# Tuning a nanobody against a bacterial PIN domain

The nanobody covered two helical stretches and their adjoining loops on a bacterial PIN domain-containing protein. This surface mixed nonpolar side chains with exposed backbone groups, an asparagine and several acidic residues. All structures and binding changes here came from a model's prediction of each interface, not from measurement.

Target sequence: MIYLDTHIVVWLYSGDIGRLSNLSIALINEHDLFVSPIVILELQYLYEIKRITKKASDVIADLSNRIGLEVCNKDFINIITKATNLKWTRDPFDRIIVSNAALGGDVLVTKDQAMLNNYNNSKW

Starting nanobody: ELQLVESGGGLVQAGGSLTVSCAASGRPLSIFNSGWSRQAPGKERELVAVILILGNTEYADTVKGRFTISRDNAKNTLYLQMNSLKPEDTAMYYCAARRPSSREFQYWGQGTQVTVSG

The two are predicted to dock like this:
Amino acid sequence: MIYLDTHIVVWLYSGDIGRLSNLSIALINEHDLFVSPIVILELQYLYEIKRITKKASDVIADLSNRIGLEVCNKDFINIITKATNLKWTRDPFDRIIVSNAALGGDVLVTKDQAMLNNYNNSKW
Amino acid sequence: ELQLVESGGGLVQAGGSLTVSCAASGRPLSIFNSGWSRQAPGKERELVAVILILGNTEYADTVKGRFTISRDNAKNTLYLQMNSLKPEDTAMYYCAARRPSSREFQYWGQGTQVTVSG
Repeated sequence: MIYLDTHIVVWLYSGDIGRLSNLSIALINEHDLFVSPIVILELQYLYEIKRITKKASDVIADLSNRIGLEVCNKDFINIITKATNLKWTRDPFDRIIVSNAALGGDVLVTKDQAMLNNYNNSKW
Repeated sequence: ELQLVESGGGLVQAGGSLTVSCAASGRPLSIFNSGWSRQAPGKERELVAVILILGNTEYADTVKGRFTISRDNAKNTLYLQMNSLKPEDTAMYYCAARRPSSREFQYWGQGTQVTVSG
């Protein structure tokens, strides 16, 4: 299984495949796809500040139907406990997204350089 | 459970064209890597074309430029458009699908016969 950060989800939703690296495309084509539940909240925030045009529920439903995207069901208390120990970023979305993937040592697909530098299983 | 049913096979003259279809039911085909394999009499099954979840396509060298795979998500149907057909293309054509995480195709149709004469 692999995890996607919020930007990857937005690009997949909009069909903007040209923004994805060759490695990211290969990973998405060859693995089961997951997001942290916090990605749903971040998508809704982006909708509310008009950075995207569809609300989180529409984005998630479309990608679930179109590419089999699933929302992670890992224990949220364990994710948050791990996130309180991340020191290299103060962004709560990023801390939870990384900790959600890291709880099982799973791959996280992200373009974010801080994640790439600090989480060994982040990929671009 | 994903079910696959092929149709559209038949007899066609060399140089002709034919489209075979694969109707999927039970689950959306779009969440699988899906494709077409063929088996000619006395030969091993050969992968012909694959369309991946993100829409990337891959073809066997023997059919590149002549065959086109496509997927219609609204109809939950996979297609193989075969042009410039040759007698060597005579085979049973099978629709197949696999989960992205699987190396091998897990779901197969019953096959549709394509016969190229002349």

Residues are numbered sequentially along each chain, not by an antibody scheme, and all mutations are in the binder. Its three binding loops shared the site: CDR1 reached target R66 to G68 and the backbone of N29, CDR2 gathered around target I25, I28 and N29, and CDR3 lay against target E30 to D32. The starting design was the first lead.

## 1. L54Y

L54Y gave a predicted binder far poorer than the starting design. In CDR2, L54 had nestled against target I25, I28 and N29, with its backbone hydrogen-bonded to N29. The tyrosine variant could not be placed reliably on the target, perhaps because the ring was too bulky for this spot.

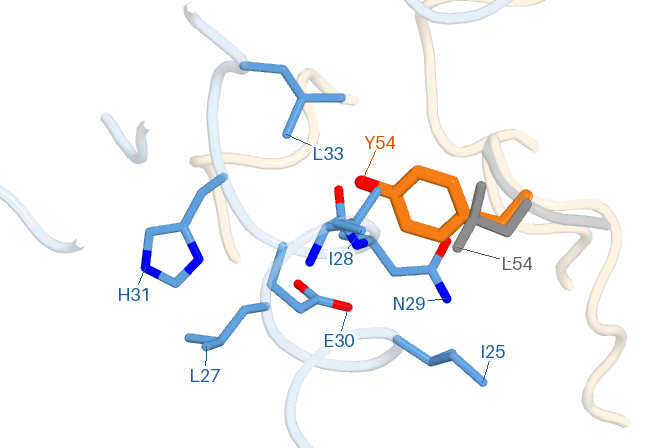
L54Y laid onto the earlier pose near target I25, I28 and N29, with the old side chain gray, the new one orange and target residues blue. These views use one predicted model apiece and draw its polar contacts as dashes; only those that persist from model to model count as bonds in the text.

## 2. S30V

According to the prediction, S30V appeared to compromise binding severely. S30 in CDR1 had formed a hydrogen bond to the backbone of target R66. Valine has no hydroxyl to make that bond, which may explain why no convincing complex emerged. The starting design remained the current lead.

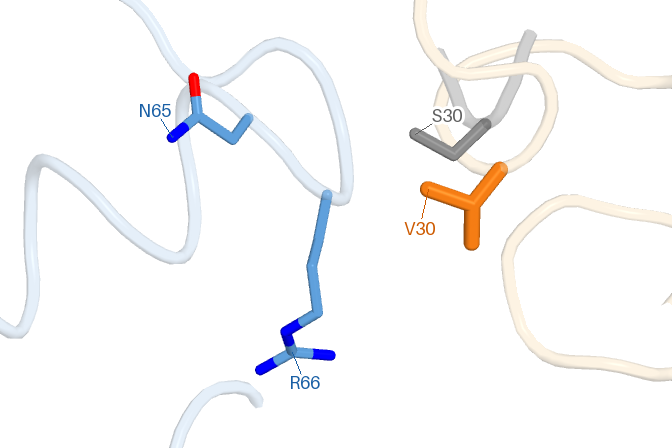
S30V beside target N65 and R66.

## 3. S101P

The S101P variant was predicted to bind more tightly than the current lead, and replaced it. In CDR3, S101 had hydrogen-bonded to target D32, whereas proline only grazed E30 and D32. The gains lay elsewhere: binder L54 reached target L12, and binder R103 settled against target E30 in a salt bridge. Proline restricts the backbone, so it may have favored a loop shape worth more than the lost bond.

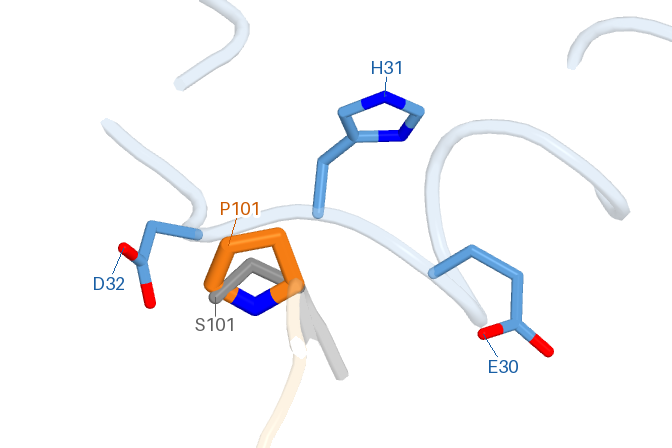
S101P beside target E30, H31 and D32.

## 4. N56Q

Next came N56Q, which greatly improved modelled binding and was carried forward. This CDR2 residue hydrogen-bonded to target N29 both before and after, so the type of contact did not explain the gain. Glutamine carries the same amide on a side chain one carbon longer, and the extra reach may have allowed a better bonding geometry.

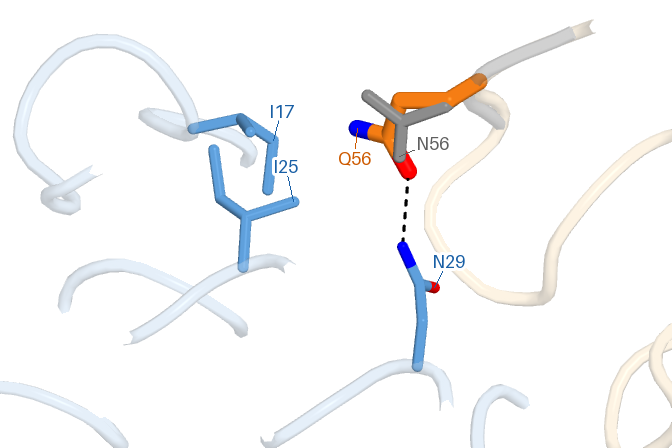
N56Q with target I17, I25 and N29.

## 5. Q56T

With Q56T, predicted binding diminished. Q56 had hydrogen-bonded to target N29, but threonine made only glancing contact with I25 and N29. Its hydroxyl can form hydrogen bonds, yet probably sat too close to the binder's backbone to span this gap. The current lead kept Q56.

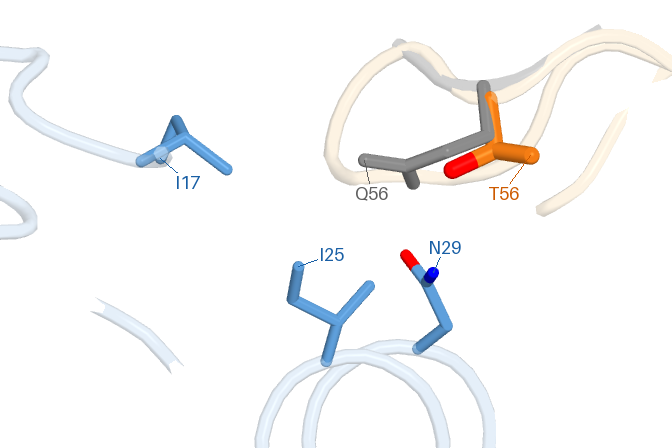
Q56T with target I17, I25 and N29.

## 6. N33L

In this binder, N33L reduced computed binding. N33 in CDR1 had hydrogen-bonded to the backbone of target N29, while leucine merely brushed target E30. Binder R103 also stopped packing against E30. Leucine resembles asparagine in shape but is nonpolar, suggesting that the amide mattered here.

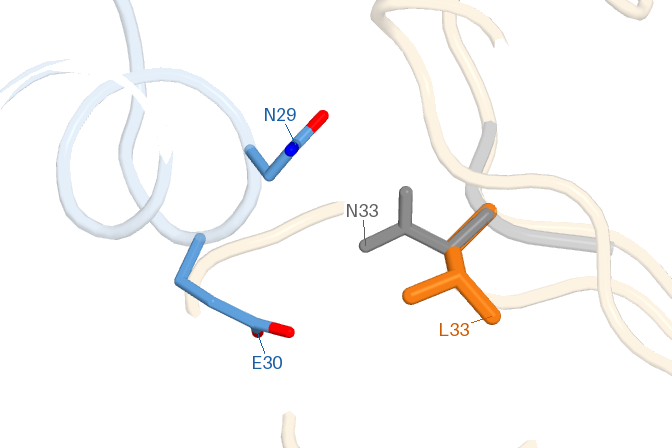
N33L next to target N29 and E30.

## 7. N33K

N33K yielded a binder expected to be far poorer than the current lead. Like leucine, lysine gave up the bond to the backbone of target N29, scarcely met target E30, and cost binder R103 its packing there. A new salt bridge between binder R99 and target E70 did not compensate. A long, charged side chain seemed no substitute for a short, neutral amide.

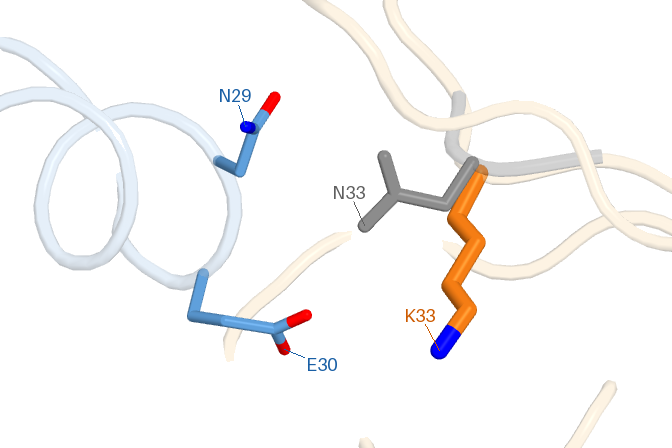
N33K next to target N29 and E30.

## 8. P28G+N33Y

In the model, P28G+N33Y appeared to weaken binding sharply. Binder P28 had only skimmed target N65, and N33 had bonded to the backbone of target N29. With both CDR1 residues changed, no dependable binding arrangement was found. Glycine may have loosened the loop and tyrosine may have crowded the site, but their effects could not be separated.

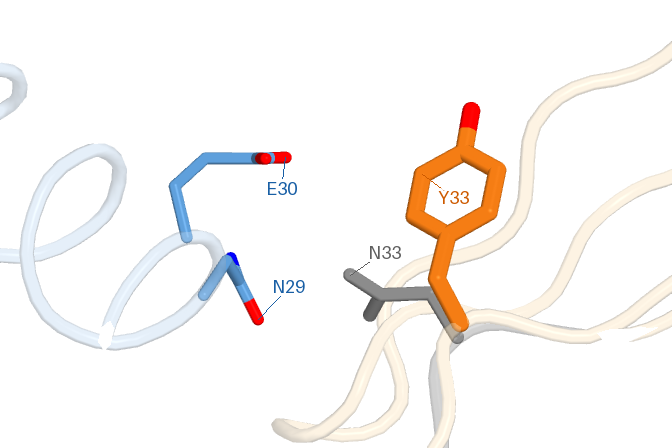
N33Y, one mutation of the pair, next to target N29 and E30.

## 9. I53L

The complex with the I53L variant was predicted to be less tight than that of the current lead. I53 in CDR2 had rested on target I67 and made a backbone hydrogen bond to target N29. Leucine kept both and added packing against target I28 and N29. The contacts therefore did not explain the decline, a reminder that touching more of the target need not mean fitting it better.

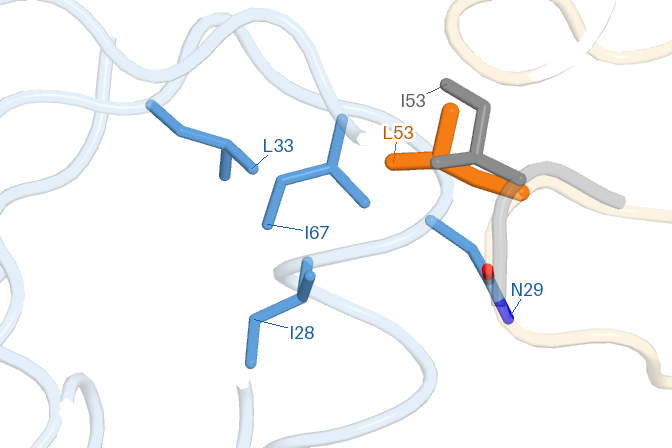
I53L among target I28, N29, L33 and I67.

## 10. R98E

Then came R98E, which greatly worsened predicted binding. In the current lead, R98 of CDR3 formed a salt bridge with target E30, whereas glutamate made no lasting contact with the target. Reversing the charge probably replaced attraction with repulsion at this acidic patch.

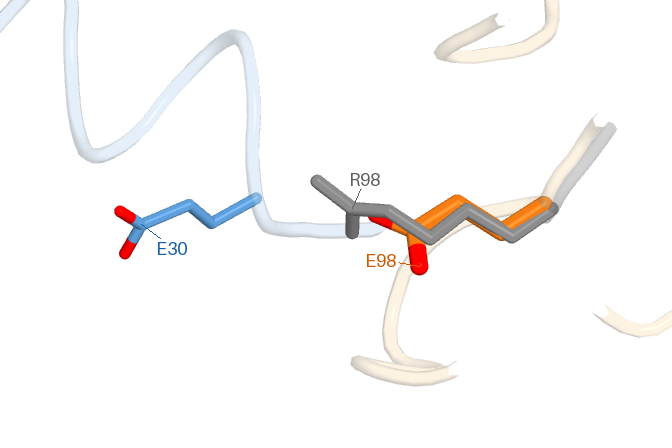
R98E with target E30.

## 11. I31E

For the I31E mutant, modelled binding fell. I31 in CDR1 had lain against target I67 and G68, but glutamate made only faint contact with S64, N65, R66 and G68. A charged group is costly to remove from water, and this largely nonpolar spot probably offered little in return.

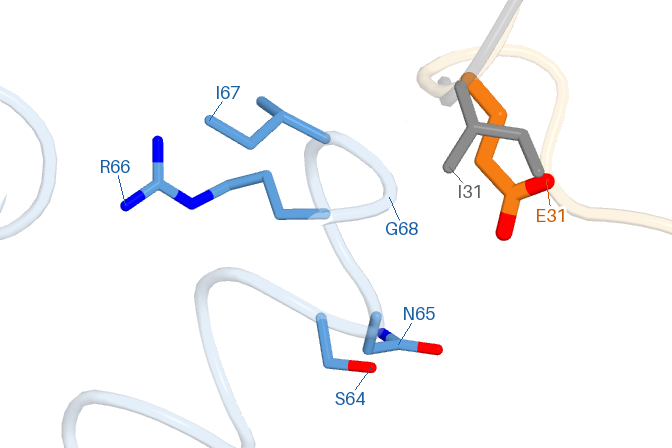
I31E along target S64 to G68.

## 12. Q56V

In this nanobody, Q56V strongly reduced expected binding. It removed the amide that had bonded to target N29, and the binder's placement became uncertain. Valine is shaped like threonine but lacks even a hydroxyl. Taken together, the residues tried here suggested that position 56 needed both reach and hydrogen-bonding ability.

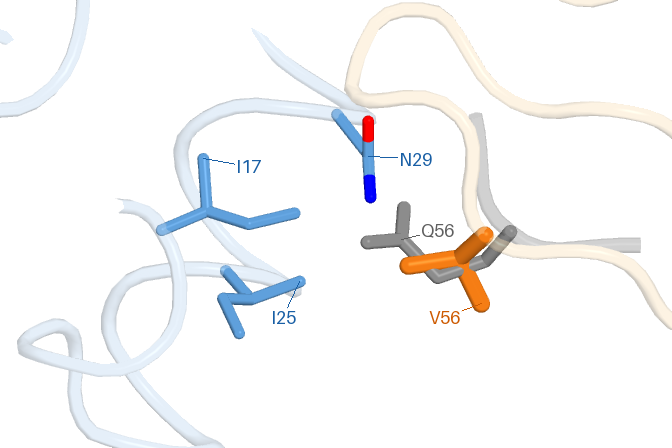
Q56V with target I17, I25 and N29.

## 13. P100A

P100A made a predicted binder much poorer than the current lead. P100 in CDR3 had pressed against target E30 and H31, and alanine retained only H31. Binder N33 gained a hydrogen bond to target E30, without rescuing the variant. The proline ring probably supplied both a packing surface and a restraint on the loop.

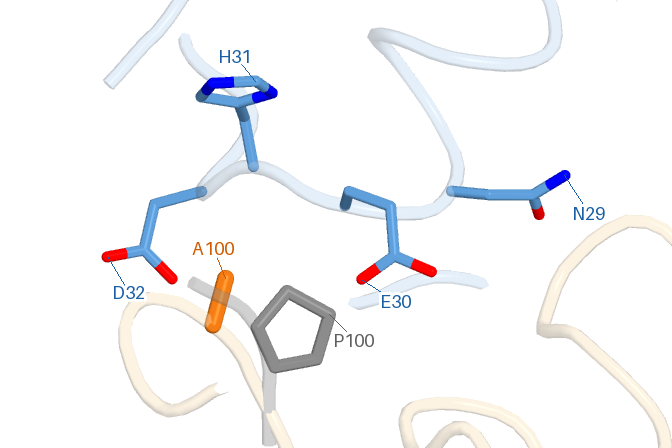
P100A beside target N29 to D32.

## 14. L54F+P100W

By the model's estimate, L54F+P100W appeared to damage binding heavily. Binder L54 had fitted among target L12, I25, I28 and N29, and binder P100 against target E30 and H31. The double mutant gave no trustworthy complex. Either aromatic ring might have been too large, and the loss could not be assigned to one.

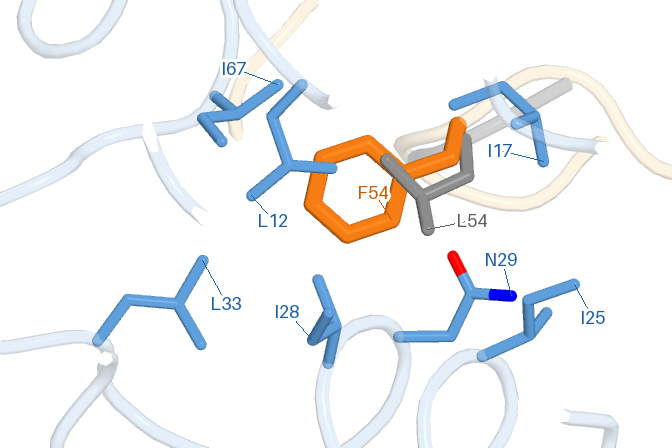
L54F, one mutation of the pair, laid onto the earlier pose near target L12, I25, I28 and N29.

## 15. P100N

The P100N variant was computed to bind far less tightly than the current lead. Without the proline that had rested on target E30 and H31, the model could not settle on a docked position. As with alanine, losing the ring's shape and rigidity was a plausible cause. The current lead still carried only N56Q+S101P.

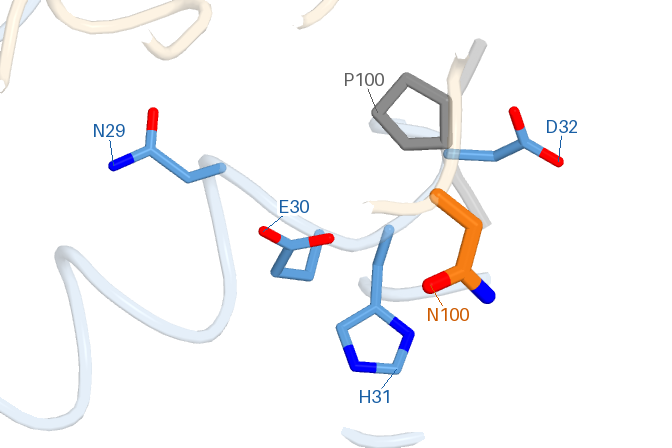
P100N laid onto the earlier pose beside target N29 to D32.

## 16. I31T+R103K

Next was I31T+R103K, which improved predicted binding and became the current lead. In CDR1, threonine preserved isoleucine's packing against target I67 and G68, plausibly because both branch close to the backbone. In CDR3, lysine kept the salt bridge to target E30, though not arginine's additional packing. These contacts did not account for the improvement, and neither mutation was tried alone.

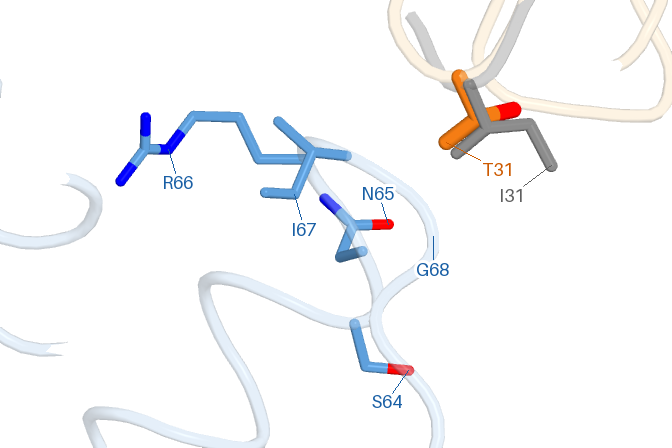
I31T, one mutation of the pair, along target S64 to G68.

## 17. L54Y

With L54Y added to the new lead, predicted binding dropped steeply. Leucine had contacted target L12, I25, I28 and N29 while its backbone bonded to N29, and tyrosine again left the complex unresolved. The same result in two backgrounds suggested a local problem, most likely too little room for the ring.

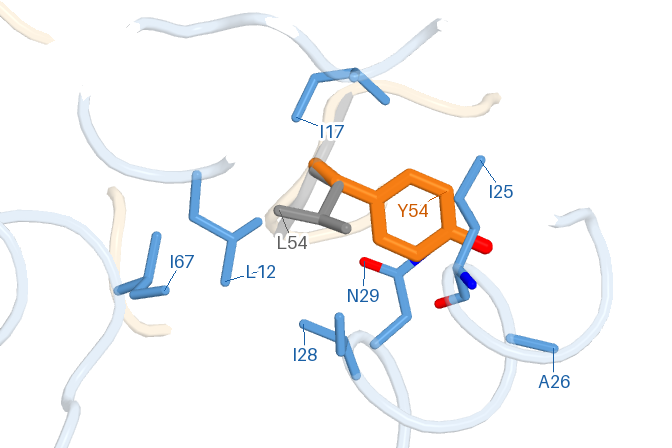
L54Y laid onto the earlier pose near target L12, I25, I28 and N29.

## What this target wants from a binder

The best design was I31T+N56Q+S101P+R103K. Its interface was modelled with confidence, and its predicted binding was far better than that of the start.

Final nanobody: ELQLVESGGGLVQAGGSLTVSCAASGRPLSTFNSGWSRQAPGKERELVAVILILGQTEYADTVKGRFTISRDNAKNTLYLQMNSLKPEDTAMYYCAARRPPSKEFQYWGQGTQVTVSG

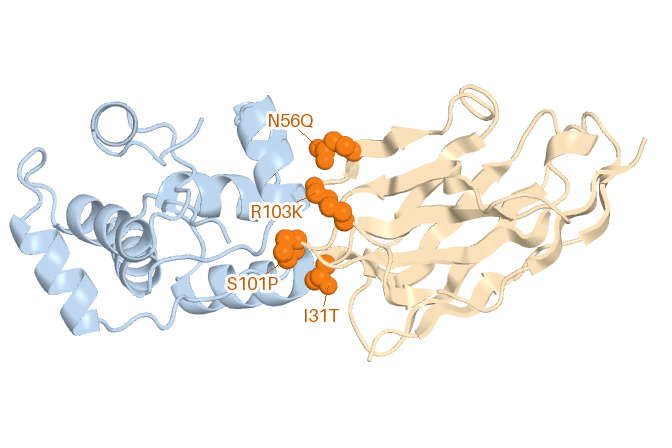
The final complex, with the target pale blue, the binder pale orange and the side chains that differ from the start as orange spheres.

The predictions favored a binder built around target N29 and E30. Target N29 was held by hydrogen bonds from binder N33, Q56 and the backbone of I53 and L54, with L52 packed alongside. Among the residues tried, asparagine did best at 33 and the longer glutamine at 56, where it also lay against target I25 in the final design. Isoleucine was preferred at 53, and leucine at 54 suited the nonpolar patch of target L12, I25 and I28.

Around target E30, the predictions favored positive side chains at binder positions 98 and 103, and prolines at 100 and 101. Near target R66 to G68, they favored serine's small hydroxyl at binder position 30 and an uncharged, branched residue at 31.

The changes to avoid, on this computed evidence, were an aromatic ring at 54, negative charge at 31 or 98, short branched residues at 56, and the tested replacements of binder S30, N33 and P100.